User: The target is the bacterial LexA repressor.

Target sequence: MTPARSKEPTKKQQSVLEFIKAHLIEKGFPPTVRETAAHFGFASPLSAQLHINALIKKGFLKKTPFKQRSLEIIGLKPAEDTKIPLLGTVRAGAPMLAEENIEYYINIDKDLFRTEDGFALRVIGDSMIDAGILEGDIALIAPGKEARNRDIVVALIENEATIKRFFLDRSTVTLVPENKDMEPMKFSPNDVTIIGRVIGIMRTIR

Starting minibinder: QTYTADELFDMYTNKISAVIEREAGQEFEDEEYDADGLDFDSITYFTDENGDLWATFKYKGKNKIVLLKQ

Folding the sequences together gives this model.
Amino acid sequence: MTPARSKEPTKKQQSVLEFIKAHLIEKGFPPTVRETAAHFGFASPLSAQLHINALIKKGFLKKTPFKQRSLEIIGLKPAEDTKIPLLGTVRAGAPMLAEENIEYYINIDKDLFRTEDGFALRVIGDSMIDAGILEGDIALIAPGKEARNRDIVVALIENEATIKRFFLDRSTVTLVPENKDMEPMKFSPNDVTIIGRVIGIMRTIR
Amino acid sequence: QTYTADELFDMYTNKISAVIEREAGQEFEDEEYDADGLDFDSITYFTDENGDLWATFKYKGKNKIVLLKQ
């Protein structure tokens, strides 16, 4: 009497599915049948294809007939959206992602904001207006303590966050507003904490 | 010990594929096309009087049988 089939992958089928997933993530395209057979040491490429077809039958994979590298994982979407927190307050020494600091989450296409642990800040004031950063803008921040010359950074000065153009010359940090009516400010590196770089701006236009 | 059909398929895929390779010959070098001929819903497992394990299946509409384990 033939036992019933499960809708779940077998242990080996799951391993094949994970290999296909990993290959897609790493290379941007699925593996061939021959690459799959080589990875698992299957006796022939046909044995690898039978496992792939079992996964297709179970609804975990699909393919375009007669098209190479056409395997797709059903239910795997590119991370098209990610949620990043909009922070109300940024202070030295406190976890920036603490729940009390988060105003709300912004959905953004991951391909437009490709950084780990990114956050957003609301722009206050006009110190960066000549760089096209306006009051009320949502600045998208890549976290990090390092900055290169000409980066637009978020810096903490006396525990207040500011957005400025960054320059470091030997032992002097210069924070430059992009506003012709404002002057650069010079600091010791010990007086400036860099918390991230501005990598994007979101603005609603009526 | 009792095995599911999925477990039996995993354990004996190489024996099923060997029958398919013999039937396909060398006329087709596309493993995807050769494998598409297998009707997965037709695969049936049974033991005979001697305790030997067999599978039957349809490949391209034809019935096939293979010894899996003695």

Model: All structures and effects described here come from structure prediction, and none rests on a binding measurement.

User: What does D34N do to the binder?

Model: Predicted binding is essentially unchanged. Position 34, in the binder's second helix, only grazes the target's Leu46 as either Asp or Asn, so its charge seems to matter little. The starting sequence remains the template.

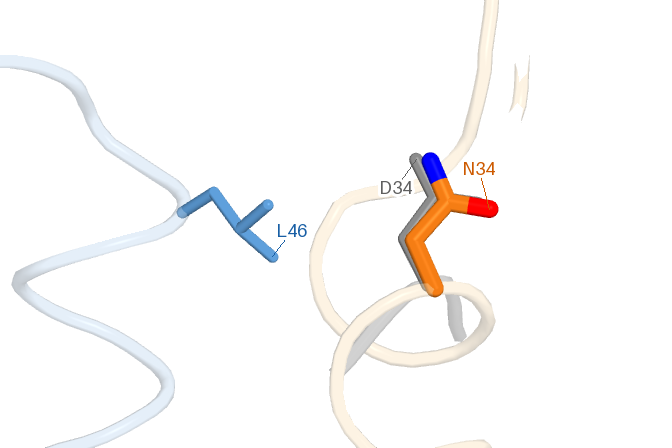
D34N beside the target's Leu46, with the old side chain in gray, the new one in orange and the target in blue. The close-ups each come from a single predicted structure, whose polar contacts are dashed; the description keeps to bonds found in a majority of the models.

User: What about N14D+F28Y+D34N?

Model: This design is predicted to strengthen binding and becomes the template. In the first helix, Asp14 keeps the hydrogen bond that Asn made to the target's Ser47 and adds one to the backbone of Ala43. A carboxylate is a good hydrogen-bond acceptor, which may suit this spot. The binder's Tyr28 has no lasting target contact and D34N was neutral alone, so N14D is the likeliest contributor, though it is not isolated.

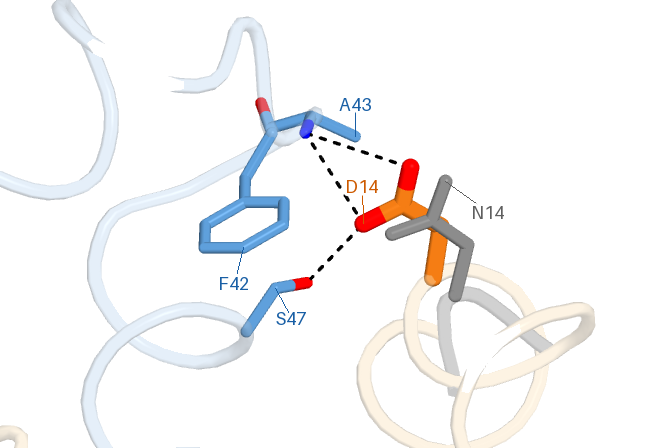
N14D with the target's Phe42, Ala43 and Ser47.

User: How does S17H+E21Q+E31K fare?

Model: Predicted binding is far weaker, and the binder cannot be placed reliably. In the template, Ser17 sits against the target's Leu46 and Ser47, Glu21 hydrogen-bonds to Ser44, and the loop residue Glu31 forms a salt bridge with Arg34. Histidine may crowd the first site and lysine may repel the arginine, but these are only inferences from the old contacts.

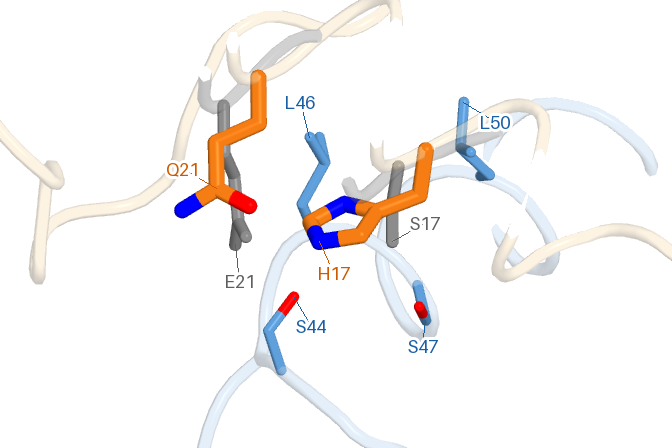
S17H and E21Q with the target's Ser44, Leu46, Ser47 and Leu50.

User: And E31P+F40L+D41N+I43E, all in loops?

Model: Little change in binding is expected, so the template stays. Pro31 still touches the target's Pro45 but gives up the salt bridge to Arg34, while Leu40 lies against Asn53 and Lys57. Asn41 trades a salt bridge with the target's Lys57 for a hydrogen bond to Arg5, which also pairs with the binder's new Glu43. Gains may offset losses here, and neither original salt bridge appears indispensable.

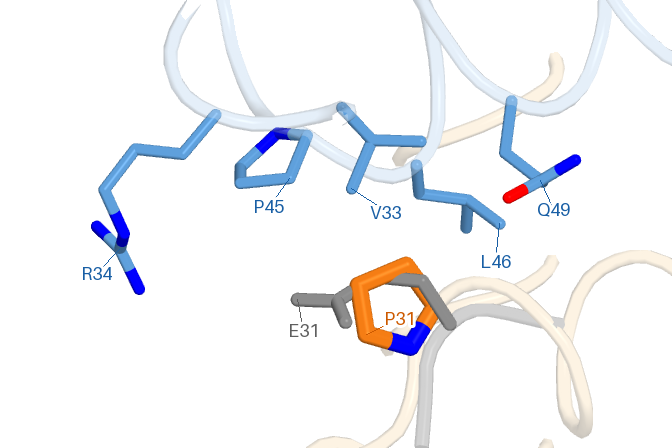
E31P with the target's Val33, Arg34, Pro45, Leu46 and Gln49.

User: What happens with A5F+D6H+F40W+Y45L?

Model: These substitutions are expected to hurt binding. The binder's Phe5, Trp40 and Leu45 all pick up contacts near the target's N-terminus, at Pro3, Ala4 or Arg5. His6 hydrogen-bonds to the target's Gln13 but loses the salt bridge Asp6 made with Lys58. Contacts with a probably flexible tail may be worth little, although the cause cannot be assigned to one substitution.

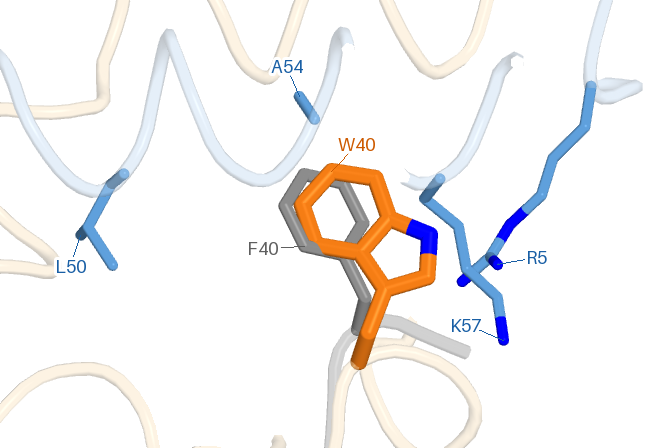
F40W with the target's Arg5, Leu50, Ala54 and Lys57.

User: What does S17A do alone?

Model: It leaves predicted binding about where it was, and is not kept. Ala17, in the first helix, nestles against the target's Leu46 and Ser47 as serine did, without the hydrogen bond to Ser47. A small side chain apparently suffices.

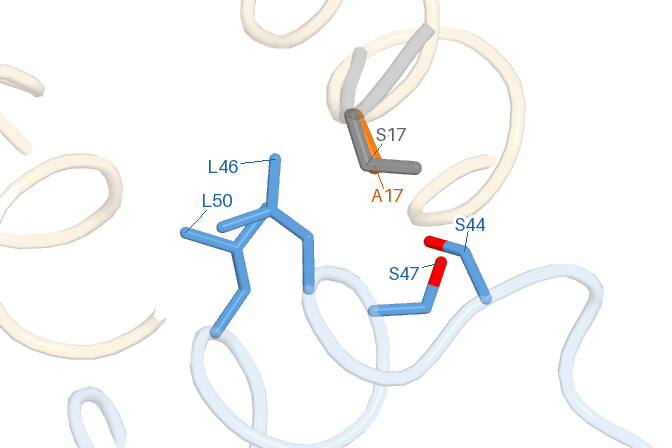
S17A with the target's Ser44, Leu46, Ser47 and Leu50.

User: How about D6E+D10E+E32Y+F40G?

Model: The combination is predicted to weaken binding greatly. The binder's Glu6 and Glu10 keep the aspartates' contacts, but Gly40 has no side chain to cover the target's Ala54 and Lys57, and Tyr32 meets Gln68 in place of a salt bridge to Lys63. The binder shifts, and its Glu31 loses the target's Arg34 and Pro45. Removing the phenyl ring is one plausible cause, and longer acids pushing on the helix are another.

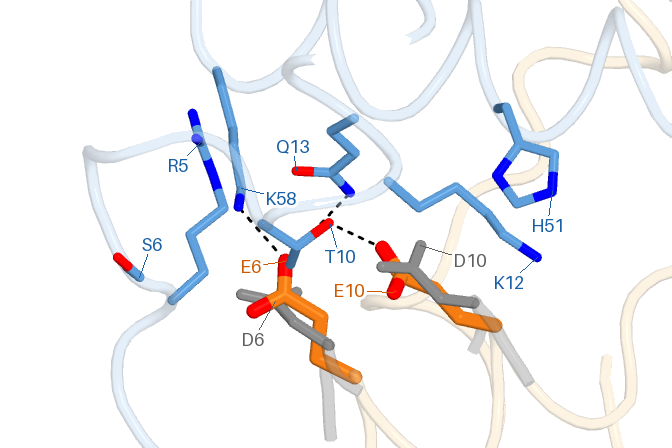
D10E and D6E with target residues including Thr10, Lys12, Gln13 and Lys58.

User: And D10L?

Model: Predicted binding is much weaker. Asp10, in the first helix, hydrogen-bonds to the target's Thr10 and lies against Lys12. Leucine touches both, plus Gln13 and His51, but its side chain offers neither a hydrogen bond nor a charge. This polar, positively charged pocket seems to need more than filling.

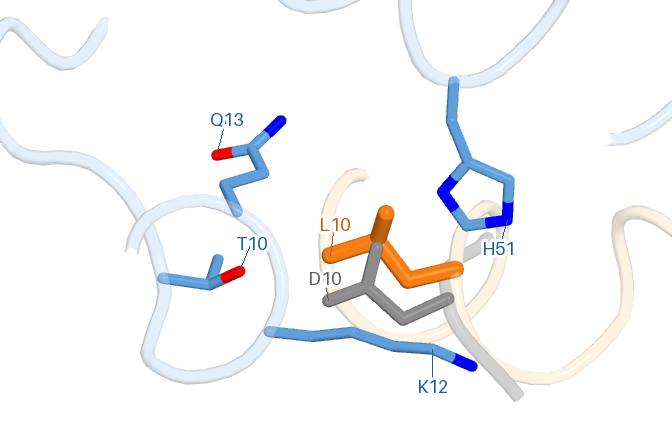
D10L with the target's Thr10, Lys12, Gln13 and His51.

User: What comes of Q1S+S17A+E32Y+T44E?

Model: Binding is predicted to be stronger, and this is the new template. Tyr32 gives up a salt bridge with the target's Lys63 but lays its ring against that residue and Gln49, while the binder's Ala35 gains contact with Leu50. Ala17 keeps its place by the target's Leu46 and Ser47, Ser1 makes no persistent contact, and Glu44 just brushes Thr2. Better packing around the second helix may explain the gain, but E32Y is not isolated and also appeared in a design with much weaker predicted binding.

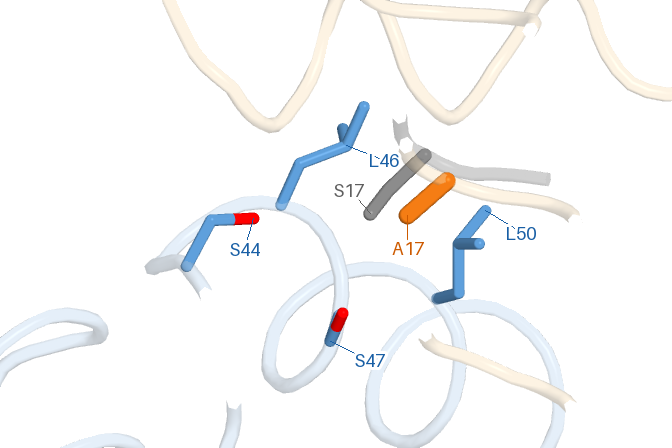
S17A with the target's Ser44, Leu46, Ser47 and Leu50.

User: What is the effect of D14E+A35G+D41N+Y45W?

Model: It is expected to hurt binding badly. The longer Glu14 loses the hydrogen bonds to the target's Ala43 and Ser47, and Gly35 no longer rests on Gln49 and Leu50. Asn41 drops salt bridges to the target's Arg5 and Lys57, while Trp45 moves from Thr2 to Pro3. Several anchors loosen together, and glycine may also destabilize the binder's second helix.

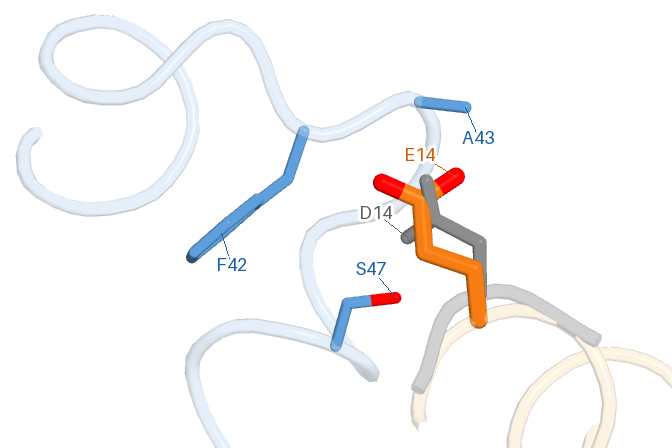
D14E with the target's Phe42, Ala43 and Ser47.

User: What about D6N+F9Y+E31K?

Model: Predicted binding weakens sharply. Asn6 still touches the target's Thr10, and Tyr9 adds a hydrogen bond to the backbone of Leu50. Lys31, however, loses the target's Arg34, Pro45 and Gln49, and the binder's Asp14 lets go of the Ala43 backbone. Since a design with Pro31 held level, an added positive charge near the target's Arg34 may matter more than the missing salt bridge.

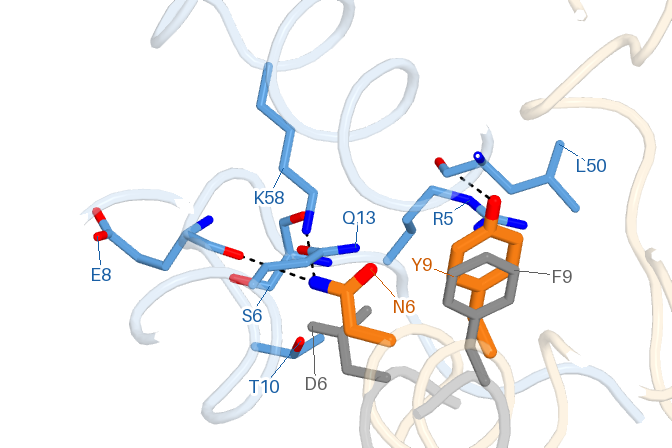
D6N and F9Y with target residues including Thr10, Gln13, Leu50 and Lys58.

User: How does D14E+E31D+Y45F turn out?

Model: It is predicted to weaken binding, although every charge is preserved. Glu14 keeps the bond to the target's Ala43 backbone but loses Ser47, and the shorter Asp31 leaves Arg34 for Gln68. Phe45 retains a backbone hydrogen bond to the target's Thr2. The binder's Ala17, Glu21 and Leu38 also lose contacts, suggesting that side-chain length helps set how the binder sits.

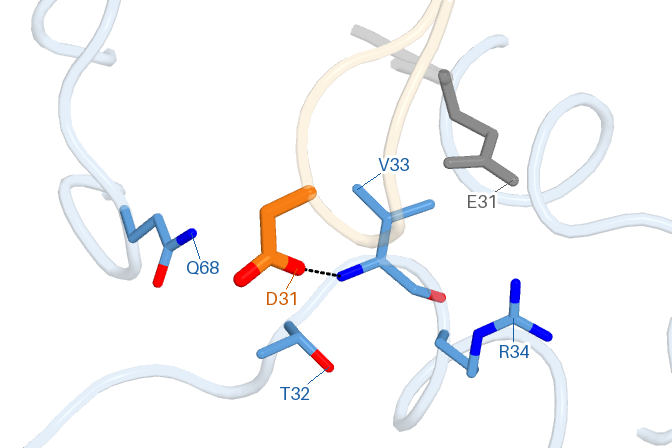
E31D, with the old binder laid onto the new pose, near the target's Thr32, Val33, Arg34 and Gln68.

User: And A5S+D6Y+D10N, in the first helix?

Model: Much weaker binding is predicted. Ser5 loses a faint contact with the target's N-terminus, and Tyr6 moves from Thr10 to Lys58. Asn10 still hydrogen-bonds to the target's Thr10 but loses the bonds Asp10 made with Lys12. Stripping negative charge from a helix that faces lysines is a plausible cause, with the individual shares unknown.

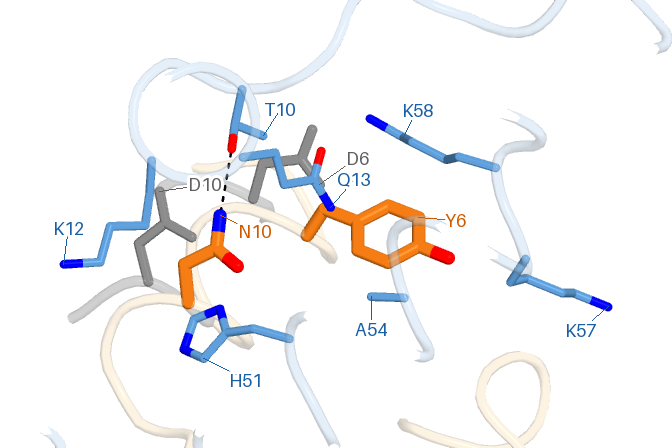
D10N and D6Y with target residues including Thr10, Lys12, His51 and Lys58.

User: What does D36T do?

Model: This substitution is expected to hurt binding. Asp36, in the second helix, only skims the target's Asn53, whereas Thr36 meets Leu46 in a shifted pose. The binder's Tyr32 and Ala35 both leave the target's Gln49, and Ala35 also leaves Leu50. The branched threonine may disturb this helix, costing more than its new contact gives.

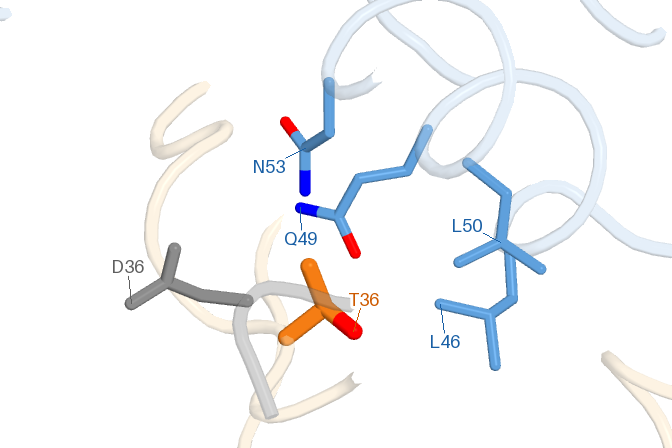
D36T with the target's Leu46, Gln49, Leu50 and Asn53.

User: What happens with D10I+A17L+F40I?

Model: Predicted binding is far weaker, with no trustworthy placement of the binder. Ile10 cannot supply aspartate's side-chain hydrogen bonds to the target's Thr10 and Lys12, echoing D10L. Leu17 may be too large beside the target's Leu46 and Ser47, and Ile40 may not cover Leu50, Asn53, Ala54 and Lys57 as phenylalanine does. None of this can be checked against new contacts.

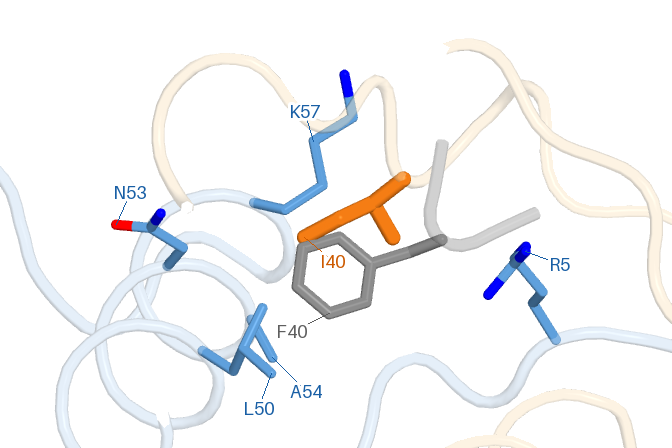
F40I with the target's Arg5, Leu50, Asn53, Ala54 and Lys57.

User: How about D10E+E21Y+L38K?

Model: A large loss of binding is predicted, and the binding mode is again uncertain. The substitutions lengthen the acid facing the target's Thr10 and Lys12, replace the one bonded to Ser44, and put a charge where the binder's loop residue Leu38 meets the target's hydrophobic Leu50. Any of these could contribute.

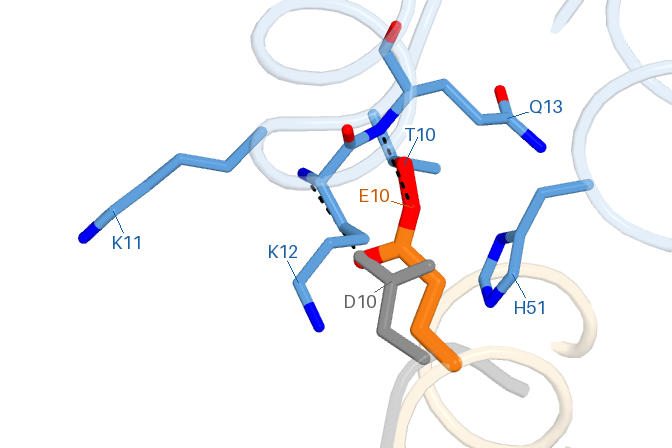
D10E with the target's Thr10, Lys11, Lys12, Gln13 and His51.

User: And N34M?

Model: Predicted binding is weaker. Met34 leans on the target's Leu46 more fully than asparagine did, and backbone hydrogen bonds to Gln49 appear. Meanwhile the binder's Asp14 loses its bond to Ala43, Ala17 leaves Ser47, and Tyr32 leaves Gln49. The longer side chain may gain local contact at the expense of the first helix's fit.

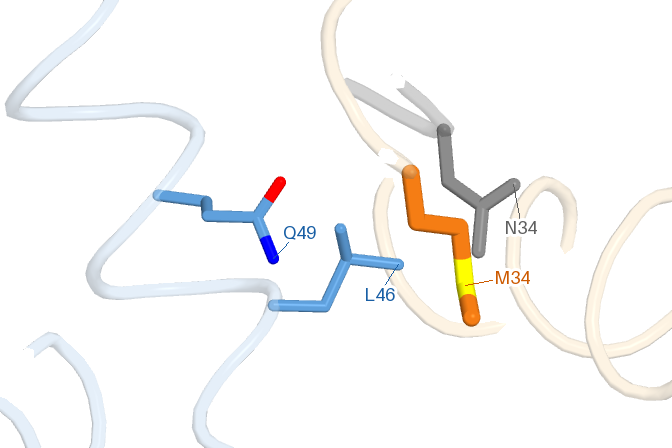
N34M with the target's Leu46 and Gln49.

User: What does T13V do?

Model: It is predicted to strengthen binding and is carried forward. Thr13, in the first helix, touches the target's Ser47, Leu50 and His51 and hydrogen-bonds to His51. Valine swaps the hydroxyl for a methyl group, losing that bond but keeping all three neighbors and adding Phe42. This largely hydrophobic pocket seems to prefer a nonpolar side chain of similar shape.

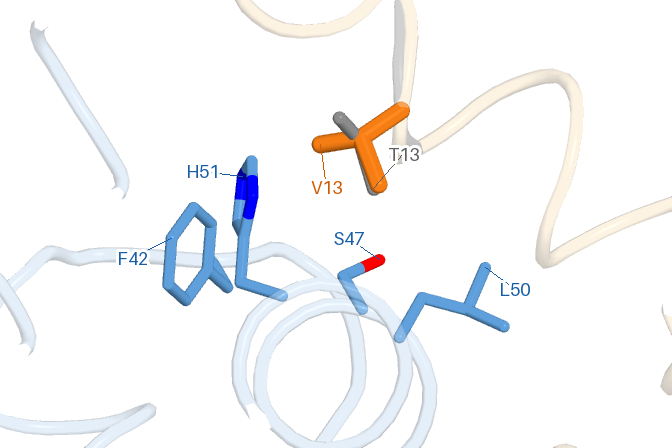
T13V with the target's Phe42, Ser47, Leu50 and His51.

User: Which design is best overall?

Model: The one carrying Q1S+T13V+N14D+S17A+F28Y+E32Y+D34N+T44E. Its predicted binding is much stronger than the starting design's, and its interface is modelled with confidence.

Final sequence: STYTADELFDMYVDKIAAVIEREAGQEYEDEYYNADGLDFDSIEYFTDENGDLWATFKYKGKNKIVLLKQ

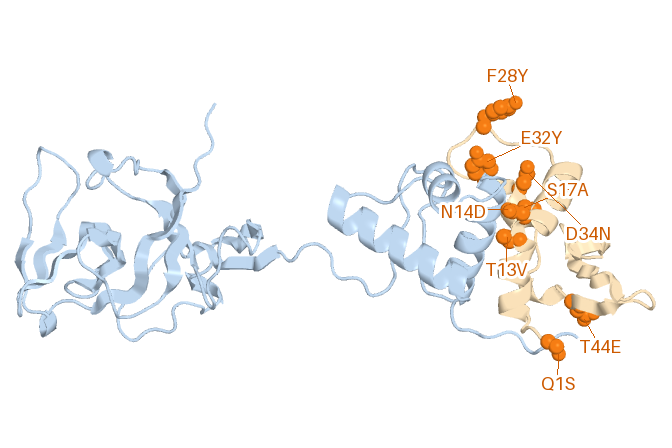
The final complex, with the target in pale blue, the binder in pale orange and the side chains that differ from the start as orange spheres.

User: So what does this target want from a binder?

Model: The predictions favor a hydrophobic center flanked by short acids. The binder's Val13, Ile20, Ala35, Leu38 and Phe40 surround the target's Leu50, with a small residue at binder position 17 against Leu46 and Ser47. On the polar edges, the binder's Asp10 bonds to the target's Thr10 and nearby backbone, Asp14 to Ala43 and Ser47, Glu21 to Ser44, and Asp36 to Asn53. The binder's Tyr32 ends up hydrogen-bonded to the target's Arg34, and Asp41 pairs with Lys57.

Single substitutions give the firmest predicted preferences: valine over threonine at binder position 13, aspartate over leucine at 10 and over threonine at 36, and Asp or Asn over methionine at 34. Combined substitutions more tentatively argue against longer acids at 10 and 14, bulk at 17, glycine at 35 or 40, and lysine at 31 or 38. Above all, the predictions disfavor new contacts that come at the cost of these anchors.